A nanobody against a DUF6673 family protein from Filifactor alocis

The starting design is a 120-residue nanobody (VHH) that sits against a helical face of the DUF6673 family protein from Filifactor alocis, whose sequence here may be a single domain. All structures and binding changes are computed predictions, not measurements.

Target: MAQFKRRNNVLDLDFDGVLFTVDPTKKEFLNAVNNFRKKAVEMQDLSDSEDFAKSFESALKGLVGCIDEMLGENAAKKIFGDSEINLFDCLDVIEYVMNSLQEFNAEKSKKYNIARVAR

Starting design: QVQLQESGGGLVQAGGSLRLSCAASGSTKLIYQTDWDRQAPGKQRELVATITKDGGTNYADSVKGRFTISRDNAKNTVYLQMNSLKPEDTAVYYCNANAKLGRIPLDSYWGQGTQVTVSS

Predicted starting complex, target first:
Amino acid sequence: MAQFKRRNNVLDLDFDGVLFTVDPTKKEFLNAVNNFRKKAVEMQDLSDSEDFAKSFESALKGLVGCIDEMLGENAAKKIFGDSEINLFDCLDVIEYVMNSLQEFNAEKSKKYNIARVAR
Amino acid sequence: QVQLQESGGGLVQAGGSLRLSCAASGSTKLIYQTDWDRQAPGKQRELVATITKDGGTNYADSVKGRFTISRDNAKNTVYLQMNSLKPEDTAVYYCNANAKLGRIPLDSYWGQGTQVTVSS
């Protein structure tokens, strides 16, 4: 069995061979994550409204922006290439990033707190 | 952004009861789970009770049958009813709210804590 170990406090992200290395402690990355969290609230509000169809393209552009803020300039373009970018694919990319961040944070909490790991 | 405020702590004799409150304000729509944790002096923070948006609850073995977690959605408040209190329940109690969008984990929010002291 292989053991995964973090190196140099980074996230190593692999999108079907398209690789990114992100320092999750950098202010720029933390700001990008926070901006996505705000966008998530806005998207939930829009999905509850009768105007969801009108908001779809705005939401897509917003999520592409979140990906580029998290992973670097043109990151969404690098991941999707010539493929048509859709909302669900953007959400899947962000889910992978956010799950990876959550695992990173849980490992740090486990190292300093044996009773409970931060989620 | 979510802010949590705990209240209801205090000094109580063993065998007594307290009810803690965790009032949430701000962007609370995406909170899917709220926990009560506690930390006694010199000890690790431990999970005490959990309530999910759909009403599921879970408890640490040390408090099962004595503590009840509940929620008032109209007030955005989660409660911890603590009965049959013991000196070993003495701790700072923290409220922790967890948010998600679908399956995407978002932020985790913590209150400042409320002291519970149970005297012999």

Residues are numbered sequentially along each chain, not by an antibody scheme. In the binder's CDR3, I104, P105 and L106 lie across a patch that includes target F36, A40, L91 and M98, while D107 pairs with target R37. In CDR1, L30 rests on target A40, V41 and Q44, and K29 forms salt bridges with target D45 and D48. Binder D35 and D37 meet a target loop carrying R116 and R119. Each variant is built on the running best, initially this design, and replaces it only if predicted to bind better.

L30→I, in CDR1, is predicted to diminish affinity. Isoleucine keeps the contacts with target V41 and Q44 but loses A40, and a framework contact with target N113 also goes. The two side chains are equal in size, so branching closer to the backbone probably fits this surface less well.

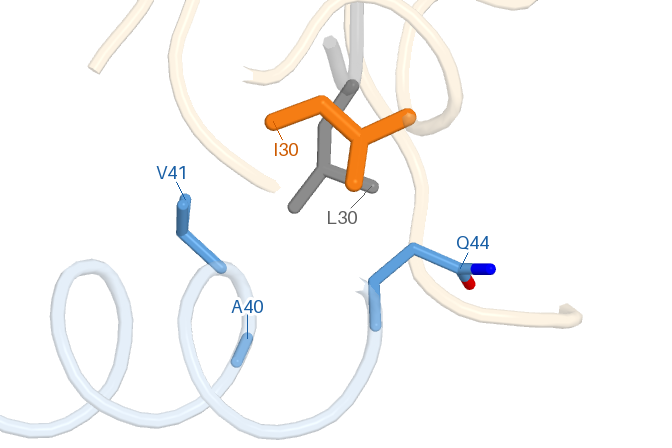
L30→I beside target A40, V41 and Q44, with the old side chain in gray, the new one in orange and target residues in blue. Here and below, any dashes link polar atoms that lie close in one sampled model; the text follows the consensus of the predictions, so the two can differ.

The L30→S variant, modelled with the target, is a much weaker binder. No reliable placement of the nanobody emerges. Serine is small and polar, and presumably cannot cover target A40 and V41 as leucine does.

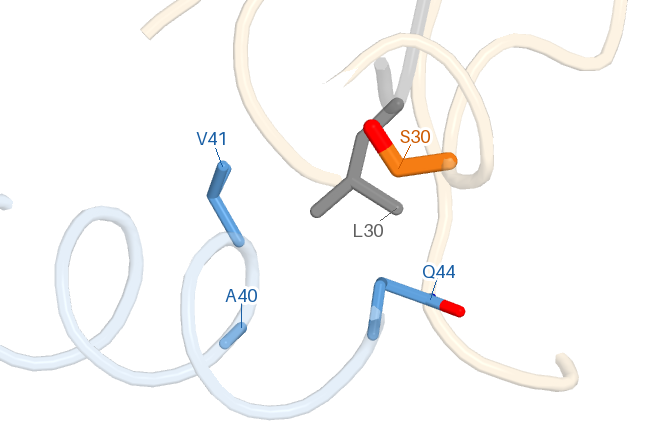
L30→S with target A40, V41 and Q44.

Next to the running best, the CDR3 variant I104→M is predicted to bind far worse. Isoleucine nestles against target F36, L91, E95 and M98, whereas methionine leaves the binding mode uncertain. Both are hydrophobic, which suggests that this site also cares about shape and disfavors a long, flexible chain.

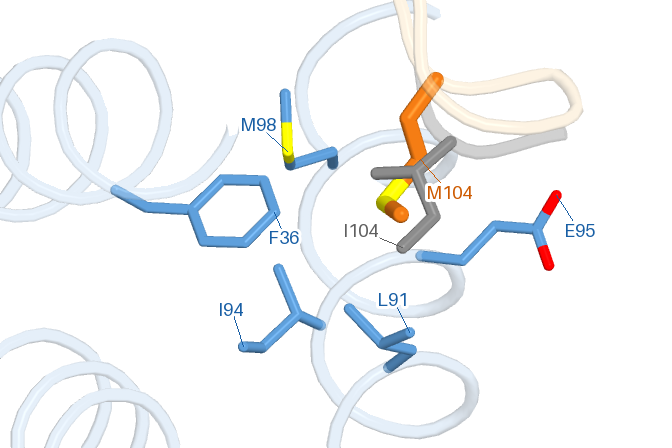
I104→M with target F36, L91, I94, E95 and M98.

For L106→F, also in CDR3, computed affinity stays about level. Phenylalanine touches the same target residues, F36, R37 and A40, and adds a backbone hydrogen bond to R37. However, binder K29 loses its packing against target Q44, and binder P105 comes away from target M98. Gain and losses may cancel, and leucine stays.

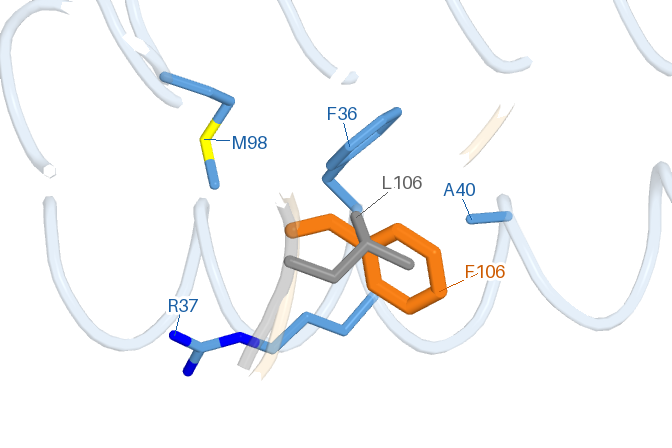
L106→F with target F36, R37, A40 and M98.

Together, the CDR3 changes L101→I and P105→E are predicted to diminish affinity sharply. Leucine lay on target A40 and proline on target M98, N99 and Q102, but the variant finds no convincing pose. Exchanging a rigid ring for a charged chain could disturb both loop and packing, though the two changes cannot be judged separately.

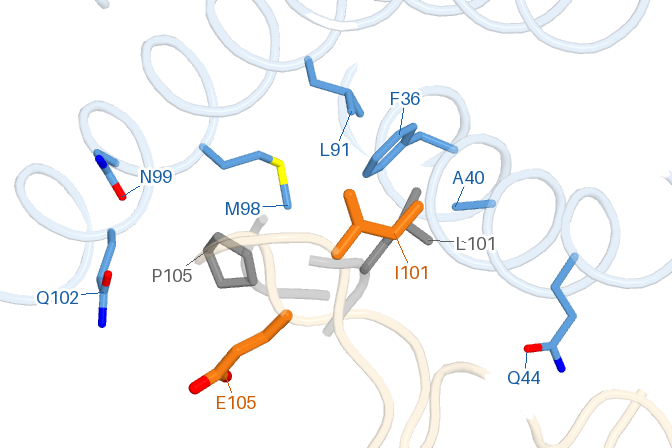
L101→I and P105→E with target F36, A40, Q44, L91, M98, N99 and Q102.

The L106→P variant is a much weaker binder in the model, with no dependable pose. Proline restricts the backbone and has less reach than leucine or phenylalanine. Either property could spoil the fit against target F36, R37 and A40.

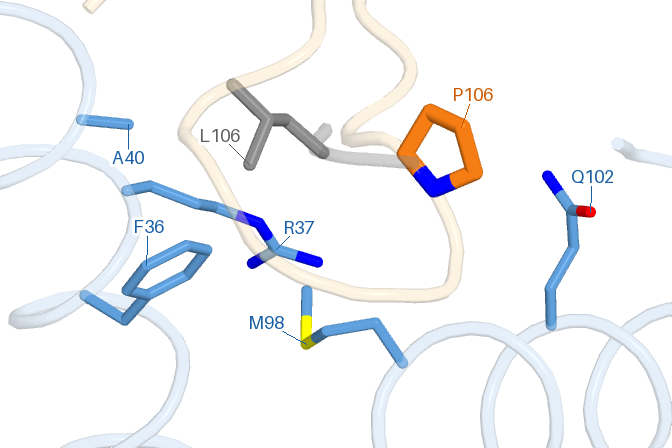
L106→P laid onto the earlier design's pose, with target F36, R37, A40, M98 and Q102.

Compared with the running best, I104→V is expected to bind about equally well. Valine keeps target F36, E95 and M98 and trades L91 for I94. Among the surrounding shifts, binder L101 gains target M43 and binder P105 loses target Q102. Valine branches near the backbone just as isoleucine does, which may explain why it is tolerated where methionine is not. Isoleucine stays.

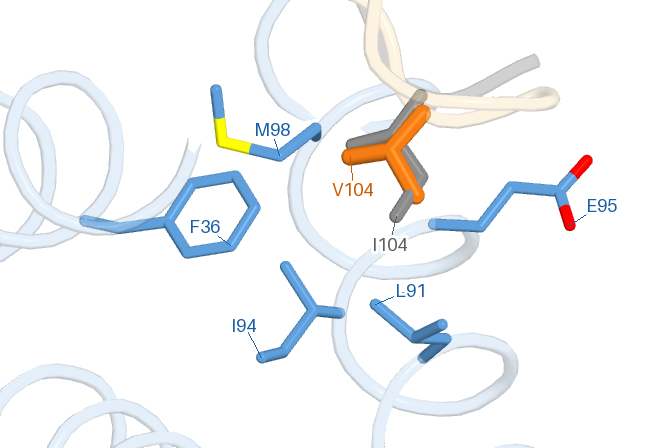
I104→V with target F36, L91, I94, E95 and M98.

With I104→N, predicted affinity falls steeply, and the complex cannot be placed with confidence. Asparagine is close to isoleucine in size, but its polar amide is probably a poor partner for target F36, L91 and M98.

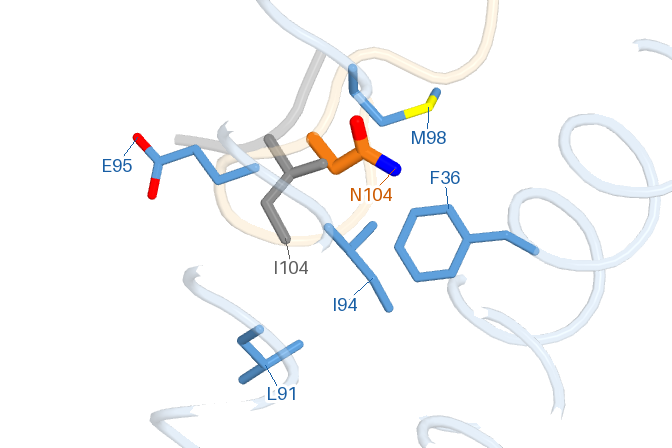
I104→N laid onto the earlier design's pose, with target F36, L91, I94, E95 and M98.

D35→E, in CDR1, seems to leave modelled affinity intact. Aspartate forms salt bridges with target R116 and R119, while the longer glutamate keeps only R116. A negative charge near these arginines may matter more than the exact pairing. The change is not kept.

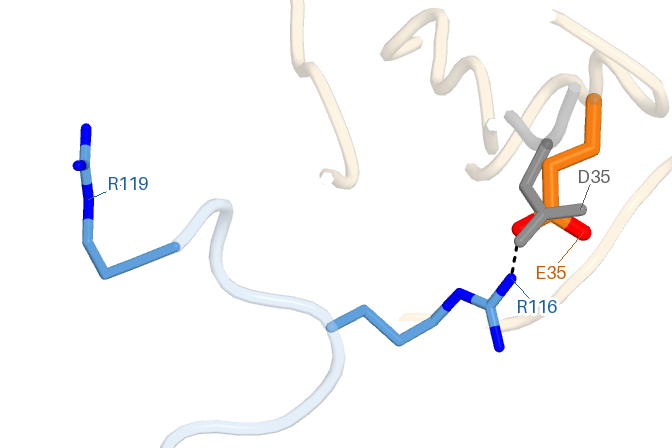
D35→E with target R116 and R119.

The CDR3 variant N98→E is a stronger binder in the model. Both side chains only graze target R119, so direct contacts do not explain the gain. An added negative charge near the arginine loop may help. Elsewhere, binder L106 gains a backbone hydrogen bond to target R37, and the framework loses its packing against target N113. This variant becomes the running best.

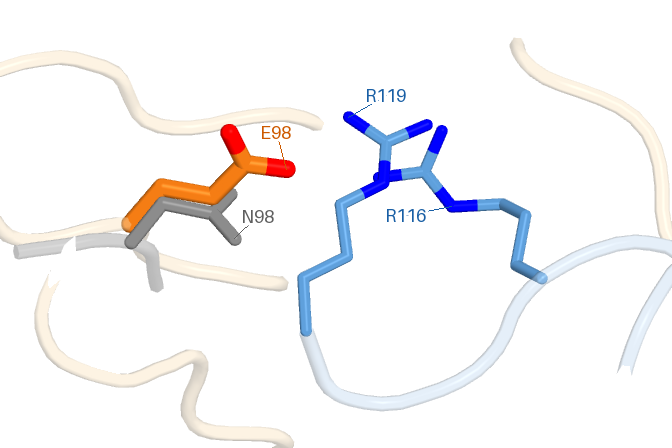
N98→E with target R116 and R119.

Against this new running best, L106→F is predicted to bind worse. Phenylalanine again touches target F36, R37 and A40. Binder L101 gains target M43, but binder P105 once more loses target M98. Leucine now already makes the backbone hydrogen bond to target R37, so the ring may bring its earlier cost without its earlier compensation.

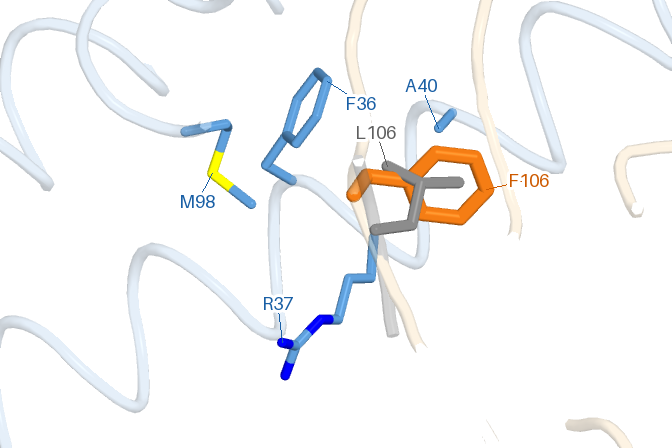
L106→F with target F36, R37, A40 and M98.

For S27→Y, in CDR1, computed affinity goes up. Serine touches only target V41. Tyrosine keeps that contact, extends to target D45 and hydrogen bonds with it, although binder S108 loses its packing on target A118. A ring tipped with a hydroxyl seems well suited to a nonpolar patch next to an acid. The change is carried forward.

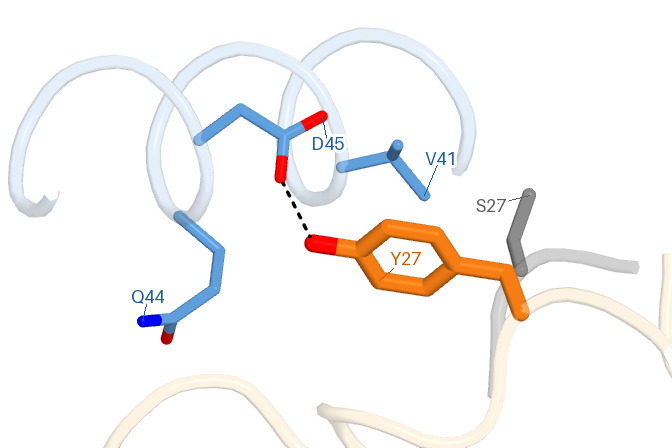
S27→Y with target V41, Q44 and D45.

L30→Y is predicted to diminish affinity greatly, and no trustworthy pose remains. Tyrosine may be too bulky for the space leucine fills against target A40, V41 and Q44. With isoleucine and serine also faring worse, the position appears to need a close match in both size and shape.

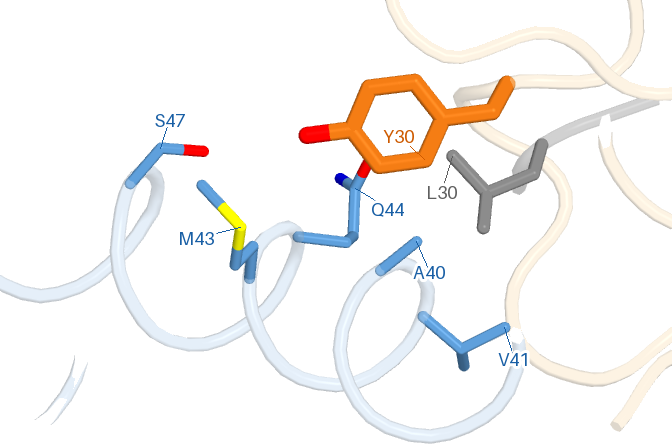
L30→Y with target A40, V41, M43, Q44 and S47.

The variant combining Y27→F with N96→G in CDR3 is modelled as a weaker binder. Phenylalanine keeps target V41 but loses both the packing and the hydrogen bond with D45. Glycine gives up asparagine's hydrogen bond to target R116. In the framework, W110 gains target R119 and a hydrogen bond to target N113 goes. Either change could account for the decline.

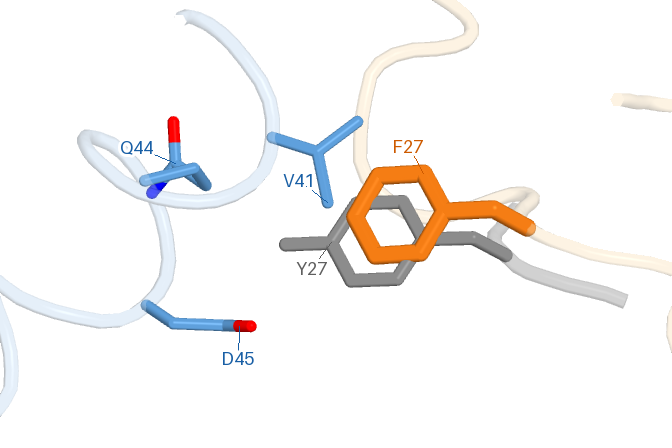
Y27→F with target V41, Q44 and D45.

Next to the running best, the variant with T57→I in CDR2 and S108→V in CDR3 is predicted to bind better. Position 57 has no lasting contact with the target before or after, and valine loses serine's faint touch on target A118 and R119. Binder E98 gains a hydrogen bond to target Q102, while L106's packing on target R37 and the framework hydrogen bond to target N113 are lost. The benefit may be indirect, perhaps through loop shape, and neither change can be credited alone. Both are carried forward.

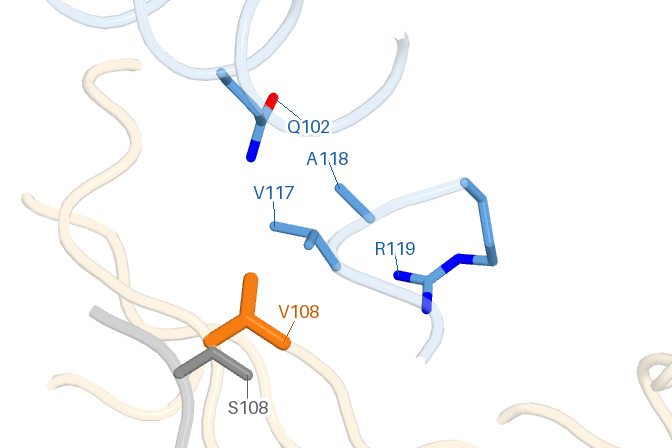
S108→V with target Q102, V117, A118 and R119.

With the reversion Y27→S, predicted affinity goes down. Serine loses target D45 and only brushes V41, and the hydrogen bond between binder E98 and target Q102 also disappears. This supports a contribution from tyrosine itself, which stays.

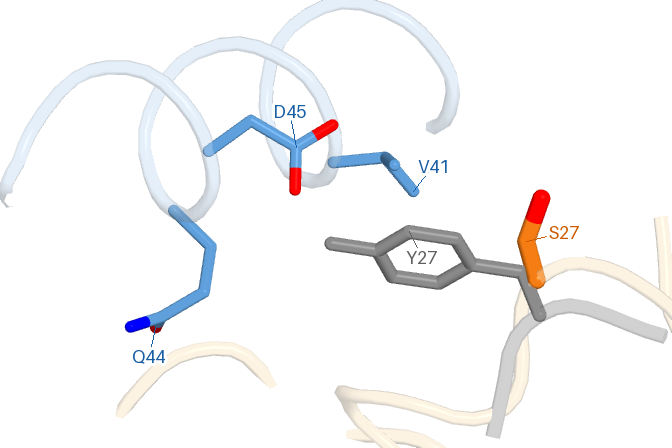
Y27→S with target V41, Q44 and D45.

Y27→D together with P105→E is expected to diminish affinity severely, leaving no well-defined pose. Aspartate removes the ring from target V41 and could be repelled by target D45, while glutamate replaces the proline lying on target M98, N99 and Q102. Both variants containing P105→E fare very badly, which casts suspicion on it, but it is never tested alone.

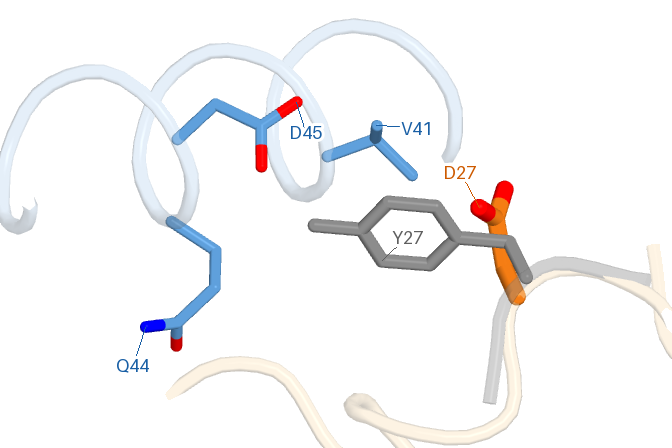
Y27→D laid onto the earlier design's pose, with target V41, Q44 and D45.

The best design overall carries S27→Y, T57→I, N98→E and S108→V. It is predicted to bind far better than the starting design, with moderate confidence in the modelled interface. In this complex, binder D35 and E98 both form salt bridges with target R119, and binder R103 pairs with target D92 and E95.

Final design: QVQLQESGGGLVQAGGSLRLSCAASGYTKLIYQTDWDRQAPGKQRELVATITKDGGINYADSVKGRFTISRDNAKNTVYLQMNSLKPEDTAVYYCNAEAKLGRIPLDVYWGQGTQVTVSS

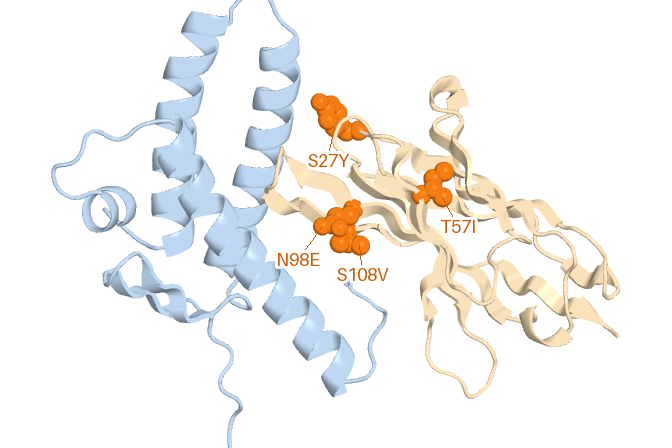
The whole final complex, with the target in pale blue, the binder in pale orange and side chains that differ from the start as orange spheres.

For this target, the predictions favor a closely fitted hydrophobic center on the helices. Binder position 104 needs a compact, branched side chain, isoleucine or valine, against target F36 and M98. Leucine is the best option tried at 30, over target A40 and V41, and the safer one at 106, beside target F36 and A40. Binder L101 and P105 are worth retaining, though the evidence comes only from paired changes.

Around that center, the predictions favor polar groups matched to the target's charges: tyrosine at binder 27 to span target V41 and D45, and acids at 35 and 98 near the arginine loop. The salt bridges from binder K29, R103 and D107 are present in the final model but untested, and I57 and V108 are supported only as a pair. The changes to avoid are serine, tyrosine or isoleucine at 30, methionine or asparagine at 104, proline at 106, phenylalanine at 106 once E98 is present, a return to serine at 27 and, less certainly, glutamate at 105.